# Designing an antibody Fv against a TscA antitoxin

The target is a TscA-family antitoxin from a type II toxin-antitoxin system of Mammaliicoccus, and the sequence used may be a single domain of it. The site spans a glutamate-rich helix, a second helix, neighbouring strands and a loop.

Target sequence: MNGEERVILTEVVEILEAVVEDKRETYTLVTEFNGDKTFLKVDREKQLESSIEWAINHIEGNIDLGIKK

Starting Fv: VH: QVQLVQSGAEVKKPGSSVKVSCKASGGIFRAFAIGWVRQAPGQGLEWVGSVRPALGTANYARKFQGRVTITADKSSNIAYMELTSLRFEDTAVYYCARGNAVLNISTLTVKWTRMAVWGQGTTVTVSS VL: QSALTQPPSASGSPGQSVTISCTGTYNDVGDLEFVSWYQQHAGKVPKLMIFEDDERASGVPDRFSGSKSGNTASLTVSGLQAEDEADYYCSSVLDDNGIIVFGGGTKLTVL

Predicted complex (target, then binder):
């Protein structure tokens, strides 16, 4: 595992731990389309789901896993 | 239950350096950003910089770039702020505070904000 | 010379409402993001009151509310009580580098 891949995975772990530790009922998620930001209020279930999707997309967008379906 | 406990007061001469510590207890240390905020006597709050302990990356306010170093030791759960070339104007109370992540799920980026837990403050006096 | 401008003082009588503004000062300060408001009583550490523009921190009464439009944020304190007398600071996250800035502070006096 090279240093660049290690940084990406370290950040994924950081963010997943941060979301697990931040126990609230309402969260702000940011979405963006053509530079226009939307600030969504979501519950914890949606926050956790979105953080998992964030993590998957961050890994797949920056690391070639070589996985085929 | 989460606490930030800072090192004791310091008296320093102009031109010297100071290193303030901030020990975190409770929660997972690497899951937060640690920010540093100072307040000179009779003045407002001023952000100095912050560190993400997991990555070891730090960001600094432009005013302090080149004079400040903010670090974190994950093994001891201690963050540090070192300020060099001290001046009389650096006399202030220095606070550490803990920030939380906000996600942008479209650009896959993160910002750290919301300082809900603060240390008790460390008075640094620069006097000749 | 803060990048965020607040009025230096504000006042109201018990039971009234007061609004404190927080506005980007320089033309390269864009829209404010993730505005937080902190209360500081004399000699005490700052306390988070509002975060992410309009969310109340735990244990903060609902008479404290936040709002934001463009480069201006507002803290409204309704039903003023003597204990609300304190300094109030806004903060915003500037840009994608995670740079945080504080307003100059507003001393709120309850008459």
């Amino acid at each position: 595992m090279n240093g660049e891949e290690r940084v990406i995975l370290t950040e994924v772990v950081e963010i997943l731990e941060a979301v697990v530790e931040d126990k609230r009922e309402t969260y702000t998620l940011v979405t963006e389309f053509n530079g226009d930001k939307t600030f969504l209020k979501v519950d914890r279930e949606k926050q956790l789901e979105s953080s998992i999707e964030w993590a998957i997309n961050h890994i797949e967008g920056n690391i070639d896993l070589g996985i085929k379906k | 239950q989460v606490q930030l406990v800072q090192s004791g007061a310091e008296v320093k001469k102009p031109g010297s350096s100071v290193k303030v510590s901030c020990k975190a207890s409770g929660g997972i240390f690497r899951a937060f950003a640690i920010g540093w905020v100072r307040q000179a006597p009779g003045q407002g709050l001023e952000w100095v910089g912050s560190v993400r302990p997991a990555l070891g990356t730090a960001n600094y306010a432009r005013k302090f770039q080149g004079r400040v170093t903010i670090t974190a030791d994950k093994s001891s759960n201690i963050a540090y702020m070192e300020l060099t070339s001290l001046r009389f104007e650096d006399t202030a109370v220095y606070y550490c505070a803990r920030g939380n992540a906000v996600l942008n799920i479209s650009t896959l980026t993160v910002k750290w904000t919301r300082m809900a837990v603060w240390g008790q403050g460390t008075t640094v006096t620069v006097s000749s | 010379q803060s990048a965020l401008t607040q009025p230096p003082s504000a006042s109201g009588s018990p039971g009234q409402s007061v609004t404190i503004s927080c506005t980007g000062t320089y033309n390269d300060v864009g829209d404010l993001e993730f505005v937080s408001w902190y209360q500081q009583h004399a000699g005490k550490v700052p306390k988070l009151m509002i975060f992410e523009d309009d969310e109340r921190a735990s244990g903060v009464p609902d008479r404290f509310s936040g709002s934001k439009s463009g480069n201006t944020a507002s803290l409204t304190v309704s039903g003023l009580q003597a204990e609300d007398e304190a300094d109030y600071y806004c903060s915003s996250v500037l840009d994608d580098n995670g740079i945080i800035v504080f307003g100059g502070g507003t001393k709120l006096t309850v008459l």

H: marks heavy-chain residues and L: light-chain residues, while target residues have no prefix. Numbering runs sequentially along each chain and follows no antibody scheme. All structures and binding changes here come from computational prediction, with nothing measured. Each round modifies the parent sequence, the best design so far, and is compared with it.

## Round 1: H:L55F and H:S106R

With H:L55F and H:S106R, the modelled interaction gets much weaker. In the parent sequence, H:Leu55 in CDR-H2 rests against Thr10 and Glu11. H:Ser106 in CDR-H3 lies against Thr31 and Glu32 and hydrogen-bonds to the Glu32 backbone. Both replacements are bulkier and may crowd these spots, but the variant cannot be placed reliably, so its contacts are unknown.

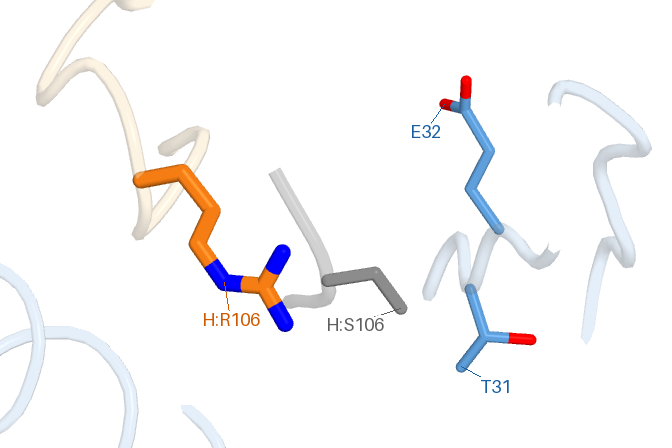
H:S106R near Thr31 and Glu32, with the variant overlaid on the parent's pose (old side chain gray, new one orange, target residues blue). Each close-up shows one of several predicted models, with close polar atoms joined by dashes; the text follows the consensus of the predictions, so the two can differ.

## Round 2: H:K111Y and H:R114W

H:K111Y and H:R114W, both in CDR-H3, make the modelled interaction stronger. H:Lys111 sits near the like-charged Lys37, whereas tyrosine settles against Val30 and Lys37. H:Arg114 pairs with Asp22 but also presses on the positive Arg24, and tryptophan only grazes the two. H:Leu108 and H:Val110 add contacts with Trp54. Relief of charge repulsion plausibly outweighs the lost salt bridge, though neither change is tested alone. This variant becomes the parent sequence.

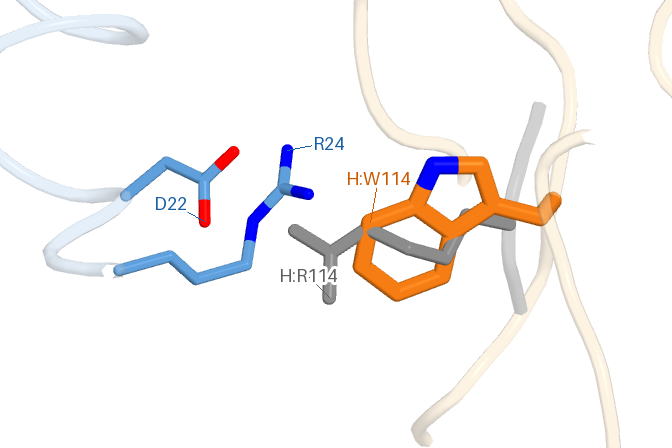
H:R114W beside Asp22 and Arg24.

## Round 3: H:A33P and H:N100P

The modelled interaction gets weaker with H:A33P in CDR-H1 and H:N100P in CDR-H3. Neither original residue has a lasting target contact, and of the prolines only H:Pro100 brushes Asp22 and Arg24. The contacts do not explain the decline. Proline restricts the backbone and may disturb these loops.

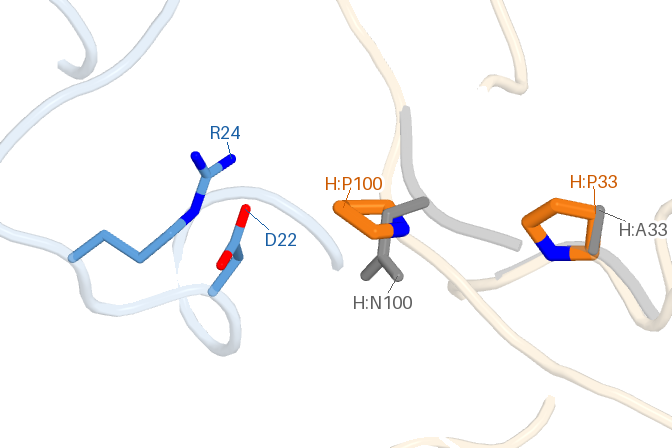
H:N100P and H:A33P, shown with Asp22 and Arg24.

## Round 4: H:S106L and H:L108F

Combining H:S106L with H:L108F leaves the modelled interaction much weaker. Leucine at H:106 still touches Thr31 and Glu32, but has no hydroxyl and loses the hydrogen bond to the Glu32 backbone. Phenylalanine at H:108 keeps leucine's contacts with Trp54 and Asn57. The missing hydrogen bond is therefore a likely contributor.

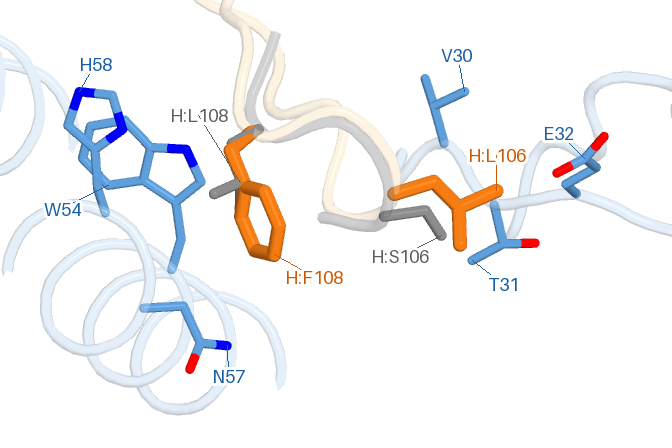
H:L108F and H:S106L among Thr31, Glu32, Trp54 and Asn57.

## Round 5: H:R30E and L:F34Y

H:R30E and L:F34Y give a weaker modelled interaction. H:Arg30 in CDR-H1 forms a salt bridge with Glu17, while glutamate only skims Glu14 and Glu17, bringing negative charge to an acidic helix. In CDR-L1, tyrosine keeps L:Phe34's contact with Phe39 but loses Val30, as does H:Tyr111. Either repulsion or looser packing could be responsible.

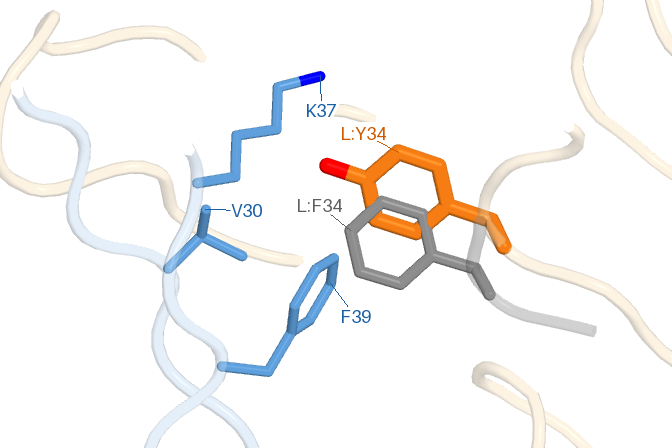
L:F34Y with Val30, Lys37 and Phe39.

## Round 6: H:L108F and L:E52Y

After H:L108F and L:E52Y, the modelled interaction is about the same, and the parent sequence stays. H:Phe108 retains Trp54 and Asn57 and also reaches Glu53. In CDR-L2, tyrosine trades L:Glu52's salt bridge with Arg24 and hydrogen bond to Thr28 for packing against Thr28 and Phe39. Since H:Phe108 is tolerated here, H:S106L looks the likelier culprit in round 4.

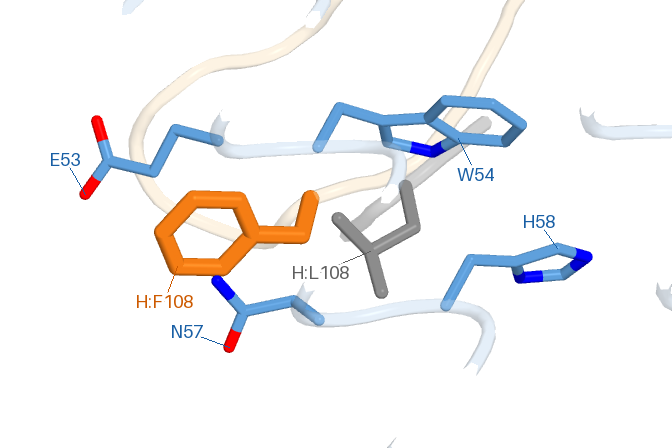
H:L108F beside Glu53, Trp54, Asn57 and His58.

## Round 7: H:L55Y and H:N104V

The modelled interaction becomes much weaker with H:L55Y and H:N104V. Tyrosine at H:55 leaves Thr10 but hydrogen-bonds to Glu11 and the Val7 backbone. Valine at H:104 keeps asparagine's contact with Val30 but cannot make its hydrogen bond to Glu32. Nearby, H:Leu103 loses its backbone hydrogen bond with Val30, and H:Ile105 and H:Ser106 lose Thr31. This suggests that CDR-H3 loosens from the strand at a cost the new bonds cannot cover.

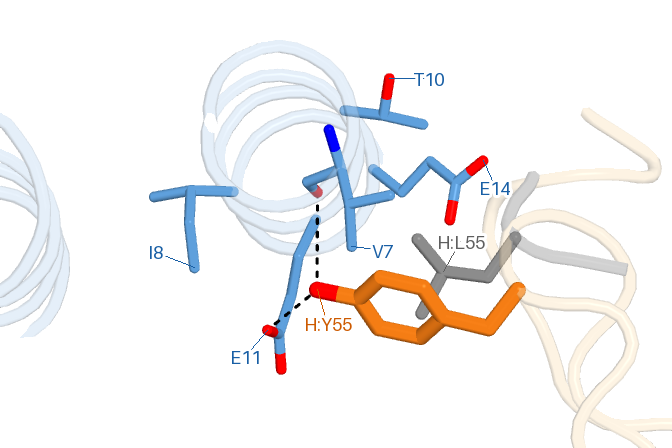
H:L55Y near Val7, Thr10 and Glu11.

## Round 8: H:N104F and L:E52D

Pairing H:N104F with L:E52D makes the modelled interaction much weaker. Phenylalanine touches Val30 and Lys37, but the Glu32 hydrogen bond goes, as does H:Ile105's contact with Thr31. The shorter L:Asp52 still bonds to Thr28 but no longer bridges to Arg24. That bridge also disappears in round 6 without net harm, which points toward H:104.

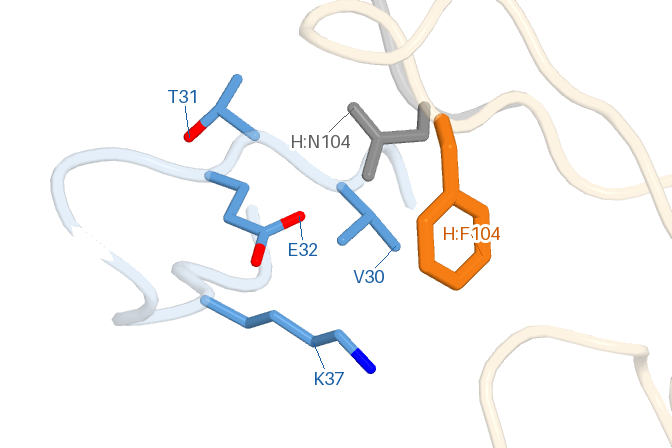
H:N104F amid Val30, Thr31, Glu32 and Lys37.

## Round 9: H:L103I and L:F51Y

H:L103I and L:F51Y leave the modelled interaction essentially unchanged, so neither is kept. Isoleucine exchanges Ile15 for Leu29 while preserving the contacts with Ser51 and Trp54 and the backbone bond with Val30. At framework position L:51, tyrosine lies against Arg24 just as phenylalanine does. Both swaps conserve the chemistry, which probably explains the tolerance.

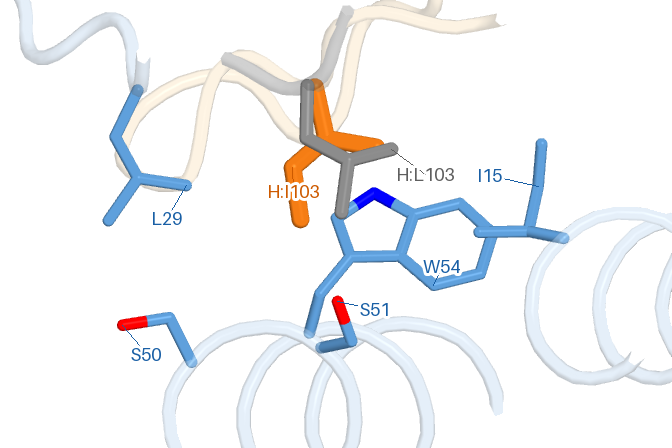
H:L103I surrounded by Ile15, Leu29, Ser51 and Trp54.

## Round 10: H:R52K and L:D96V

With H:R52K and L:D96V, the modelled interaction gets weaker. H:Arg52 in CDR-H2 forms salt bridges with Glu11 and Glu14, yet lysine holds neither despite its charge. Arginine's longer reach and broad guanidinium group may be needed to span them. In CDR-L3, valine removes L:Asp96's salt bridge with Lys37, so both changes could contribute.

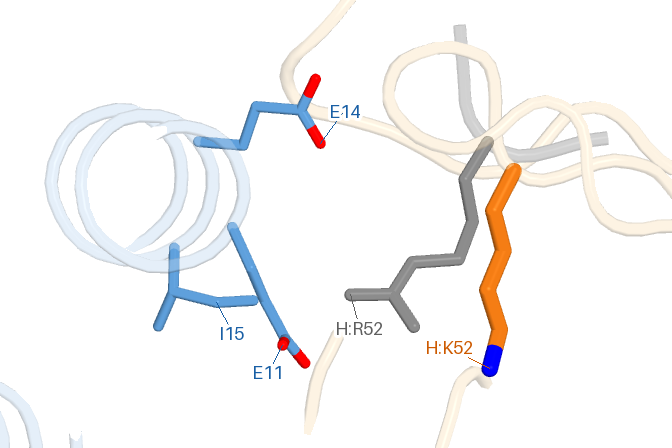
H:R52K facing Glu11, Glu14 and Ile15.

## Round 11: H:N104H and L:D54E

A much weaker modelled interaction follows H:N104H and L:D54E. Histidine keeps the Val30 contact and the Glu32 hydrogen bond, and adds packing against Thr31 and Glu32. In CDR-L2, glutamate preserves aspartate's salt bridge with Lys41. These contacts do not account for so large a drop. If H:104 is responsible, asparagine's size and shape may matter as well as its hydrogen bonding.

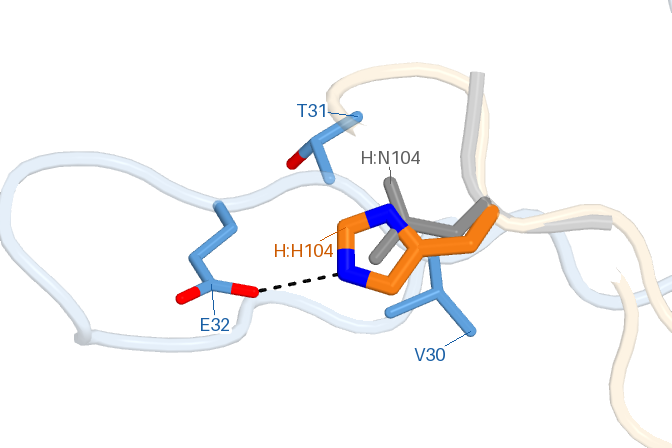
H:N104H next to Val30, Thr31 and Glu32.

## Round 12: H:I105T and H:Y111D

The modelled interaction weakens under H:I105T and H:Y111D. Threonine keeps the backbone pairing with Val30 and adds a hydrogen bond there, but gives up isoleucine's packing against Thr31. Aspartate loses tyrosine's contacts with Val30 and Lys37 and forms no lasting replacement. Both changes remove nonpolar surface from the strand contact, a plausible cause.

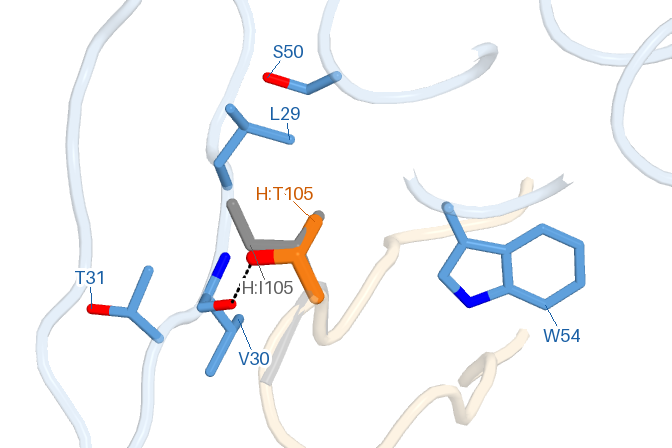
H:I105T with Leu29, Val30, Thr31 and Trp54.

## Round 13: H:R30Y and L:F51W

H:R30Y together with L:F51W makes little difference to the modelled interaction, and the parent sequence is retained. Tyrosine lies against Glu17 in place of arginine's salt bridge. Tryptophan maintains the Arg24 contact, although L:Glu52 loses its bridge to that residue. Positive charge at H:30 thus seems dispensable, so any harm from glutamate in round 5 may come from its negative charge.

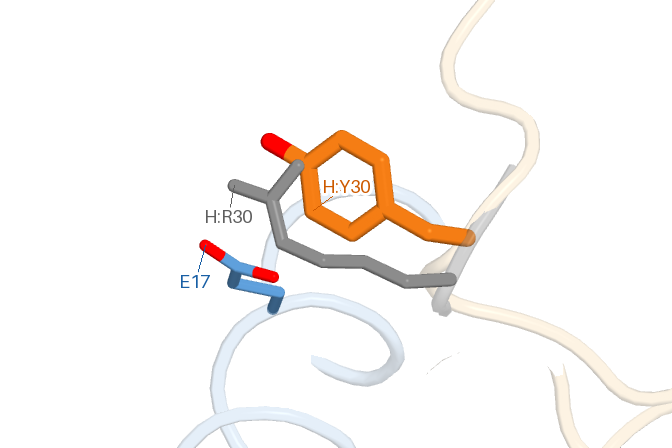
H:R30Y beside Glu17.

## Round 14: H:S106R and H:L108I

Introducing H:S106R and H:L108I makes the modelled interaction weaker. Arginine touches Thr31 and Glu32 but forms no salt bridge, and serine's hydrogen bond to the Glu32 backbone is lost. Isoleucine keeps packing against Trp54 and Asn57 and adds His58, while losing the backbone hydrogen bond to Trp54. As in round 4, a larger residue at H:106 seems a poor substitute for the small hydroxyl.

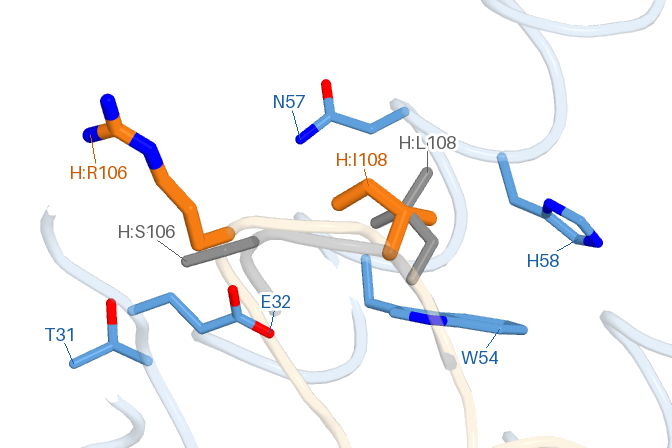
H:L108I and H:S106R with Thr31, Glu32, Trp54, Asn57 and His58.

## Round 15: H:N104G and H:V110I

For H:N104G with H:V110I, the modelled interaction is much weaker. Glycine makes only glancing contact with Val30 and Trp54 and has no bond to Glu32. Isoleucine meets Ile15 and Trp54 as valine does. Elsewhere, H:Ser106 loses packing against Glu32 and H:Trp112 loses Ile15. Shrinking H:104 appears no better than enlarging it, perhaps because asparagine helps shape the loop.

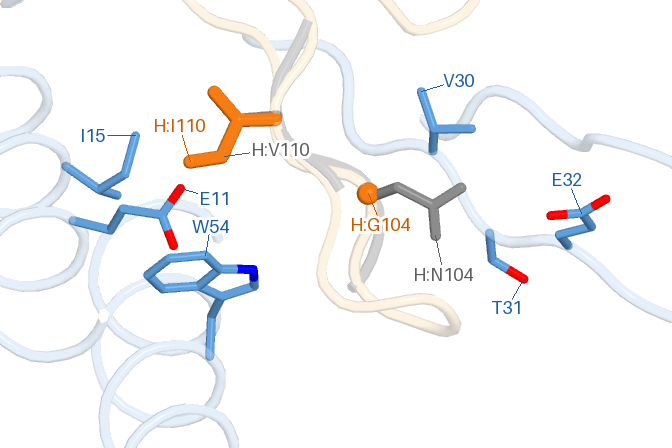
H:V110I and H:N104G near Ile15, Val30, Glu32 and Trp54.

## Round 16: H:R52Y and H:Y111D

H:R52Y and H:Y111D weaken the modelled interaction greatly. Tyrosine at H:52 touches Ile15 but forfeits the salt bridges with Glu11 and Glu14. This time H:Asp111 pairs with Lys37, at the expense of tyrosine's packing. The binder shifts, with H:Ile28 and H:Ala31 leaving Glu17. The fall exceeds that in round 12, which also carries H:Y111D, consistent with H:Arg52 anchoring the acidic helix.

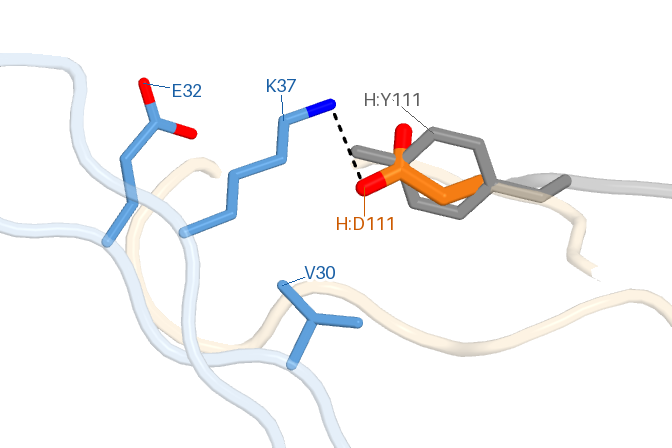
H:Y111D near Val30, Glu32 and Lys37.

## Round 17: L:F34L and L:F51T

The modelled interaction holds about level with L:F34L and L:F51T, and neither is carried forward. Leucine keeps Phe39 but loses Val30, and threonine no longer engages Arg24. H:Tyr111 and L:Glu52 gain hydrogen bonds to Lys37 and Lys41, respectively. Either these compensate, or the two aromatic rings contribute little.

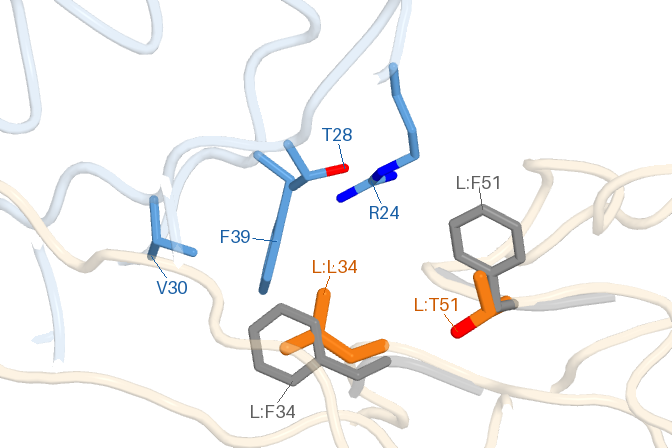
L:F34L and L:F51T with Arg24, Thr28, Val30 and Phe39.

## Round 18: H:A101P and H:A116D

With H:A101P and H:A116D, both in CDR-H3, the modelled interaction gets stronger. H:Ala101 only grazes Ile15, whereas proline's ring nestles against Ile15 and Ala18, a nonpolar patch on the acidic helix. Position H:116 has no lasting target contact before or after. Proline offers the more direct explanation, although an indirect effect of aspartate remains possible. Both changes are kept.

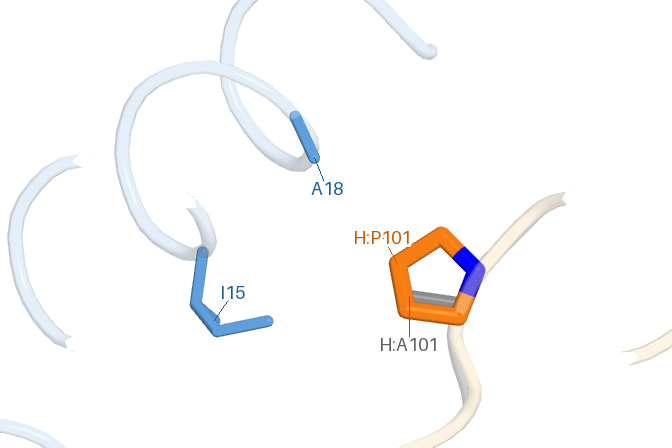
H:A101P against Ile15 and Ala18.

## The final design

The best design carries H:A101P, H:K111Y, H:R114W and H:A116D, with the light chain unchanged. Its modelled interaction is much stronger than that of the starting Fv, and its interface is predicted with confidence.

Final Fv: VH: QVQLVQSGAEVKKPGSSVKVSCKASGGIFRAFAIGWVRQAPGQGLEWVGSVRPALGTANYARKFQGRVTITADKSSNIAYMELTSLRFEDTAVYYCARGNPVLNISTLTVYWTWMDVWGQGTTVTVSS VL: QSALTQPPSASGSPGQSVTISCTGTYNDVGDLEFVSWYQQHAGKVPKLMIFEDDERASGVPDRFSGSKSGNTASLTVSGLQAEDEADYYCSSVLDDNGIIVFGGGTKLTVL

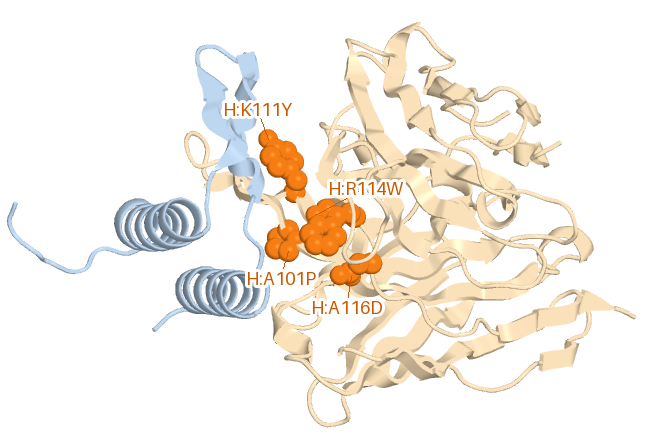
The whole final complex, with the target pale blue, the binder pale orange and side chains that differ from the start as orange spheres.

## What this target wants from a binder

The predictions favor a CDR-H3 that pairs its backbone with Val30 through H:Leu103 and H:Ile105, while compact polar side chains, H:Asn104 and H:Ser106, hydrogen-bond to Glu32. They favor nonpolar residues at H:101, H:103, H:108, H:110 and H:112 over Ile15, Ala18 and Trp54, and a neutral aromatic at H:111 against Val30 and Lys37.

Around this core, the preferred designs match charges: H:Arg52 meets Glu11 and Glu14, and light-chain carboxylates meet Lys37 and Lys41. Positions L:34 and L:51 appear more forgiving, and H:30 accepts tyrosine.

The predictions argue against replacing H:Asn104, H:Ser106 or H:Arg52, and against aromatics at H:55, aspartate at H:111 or prolines at H:33 and H:100 together. They also discourage like charges at close range, whether positive beside Arg24 and Lys37 or negative beside Glu17. Because every round combines changes, these preferences for single positions remain inferences.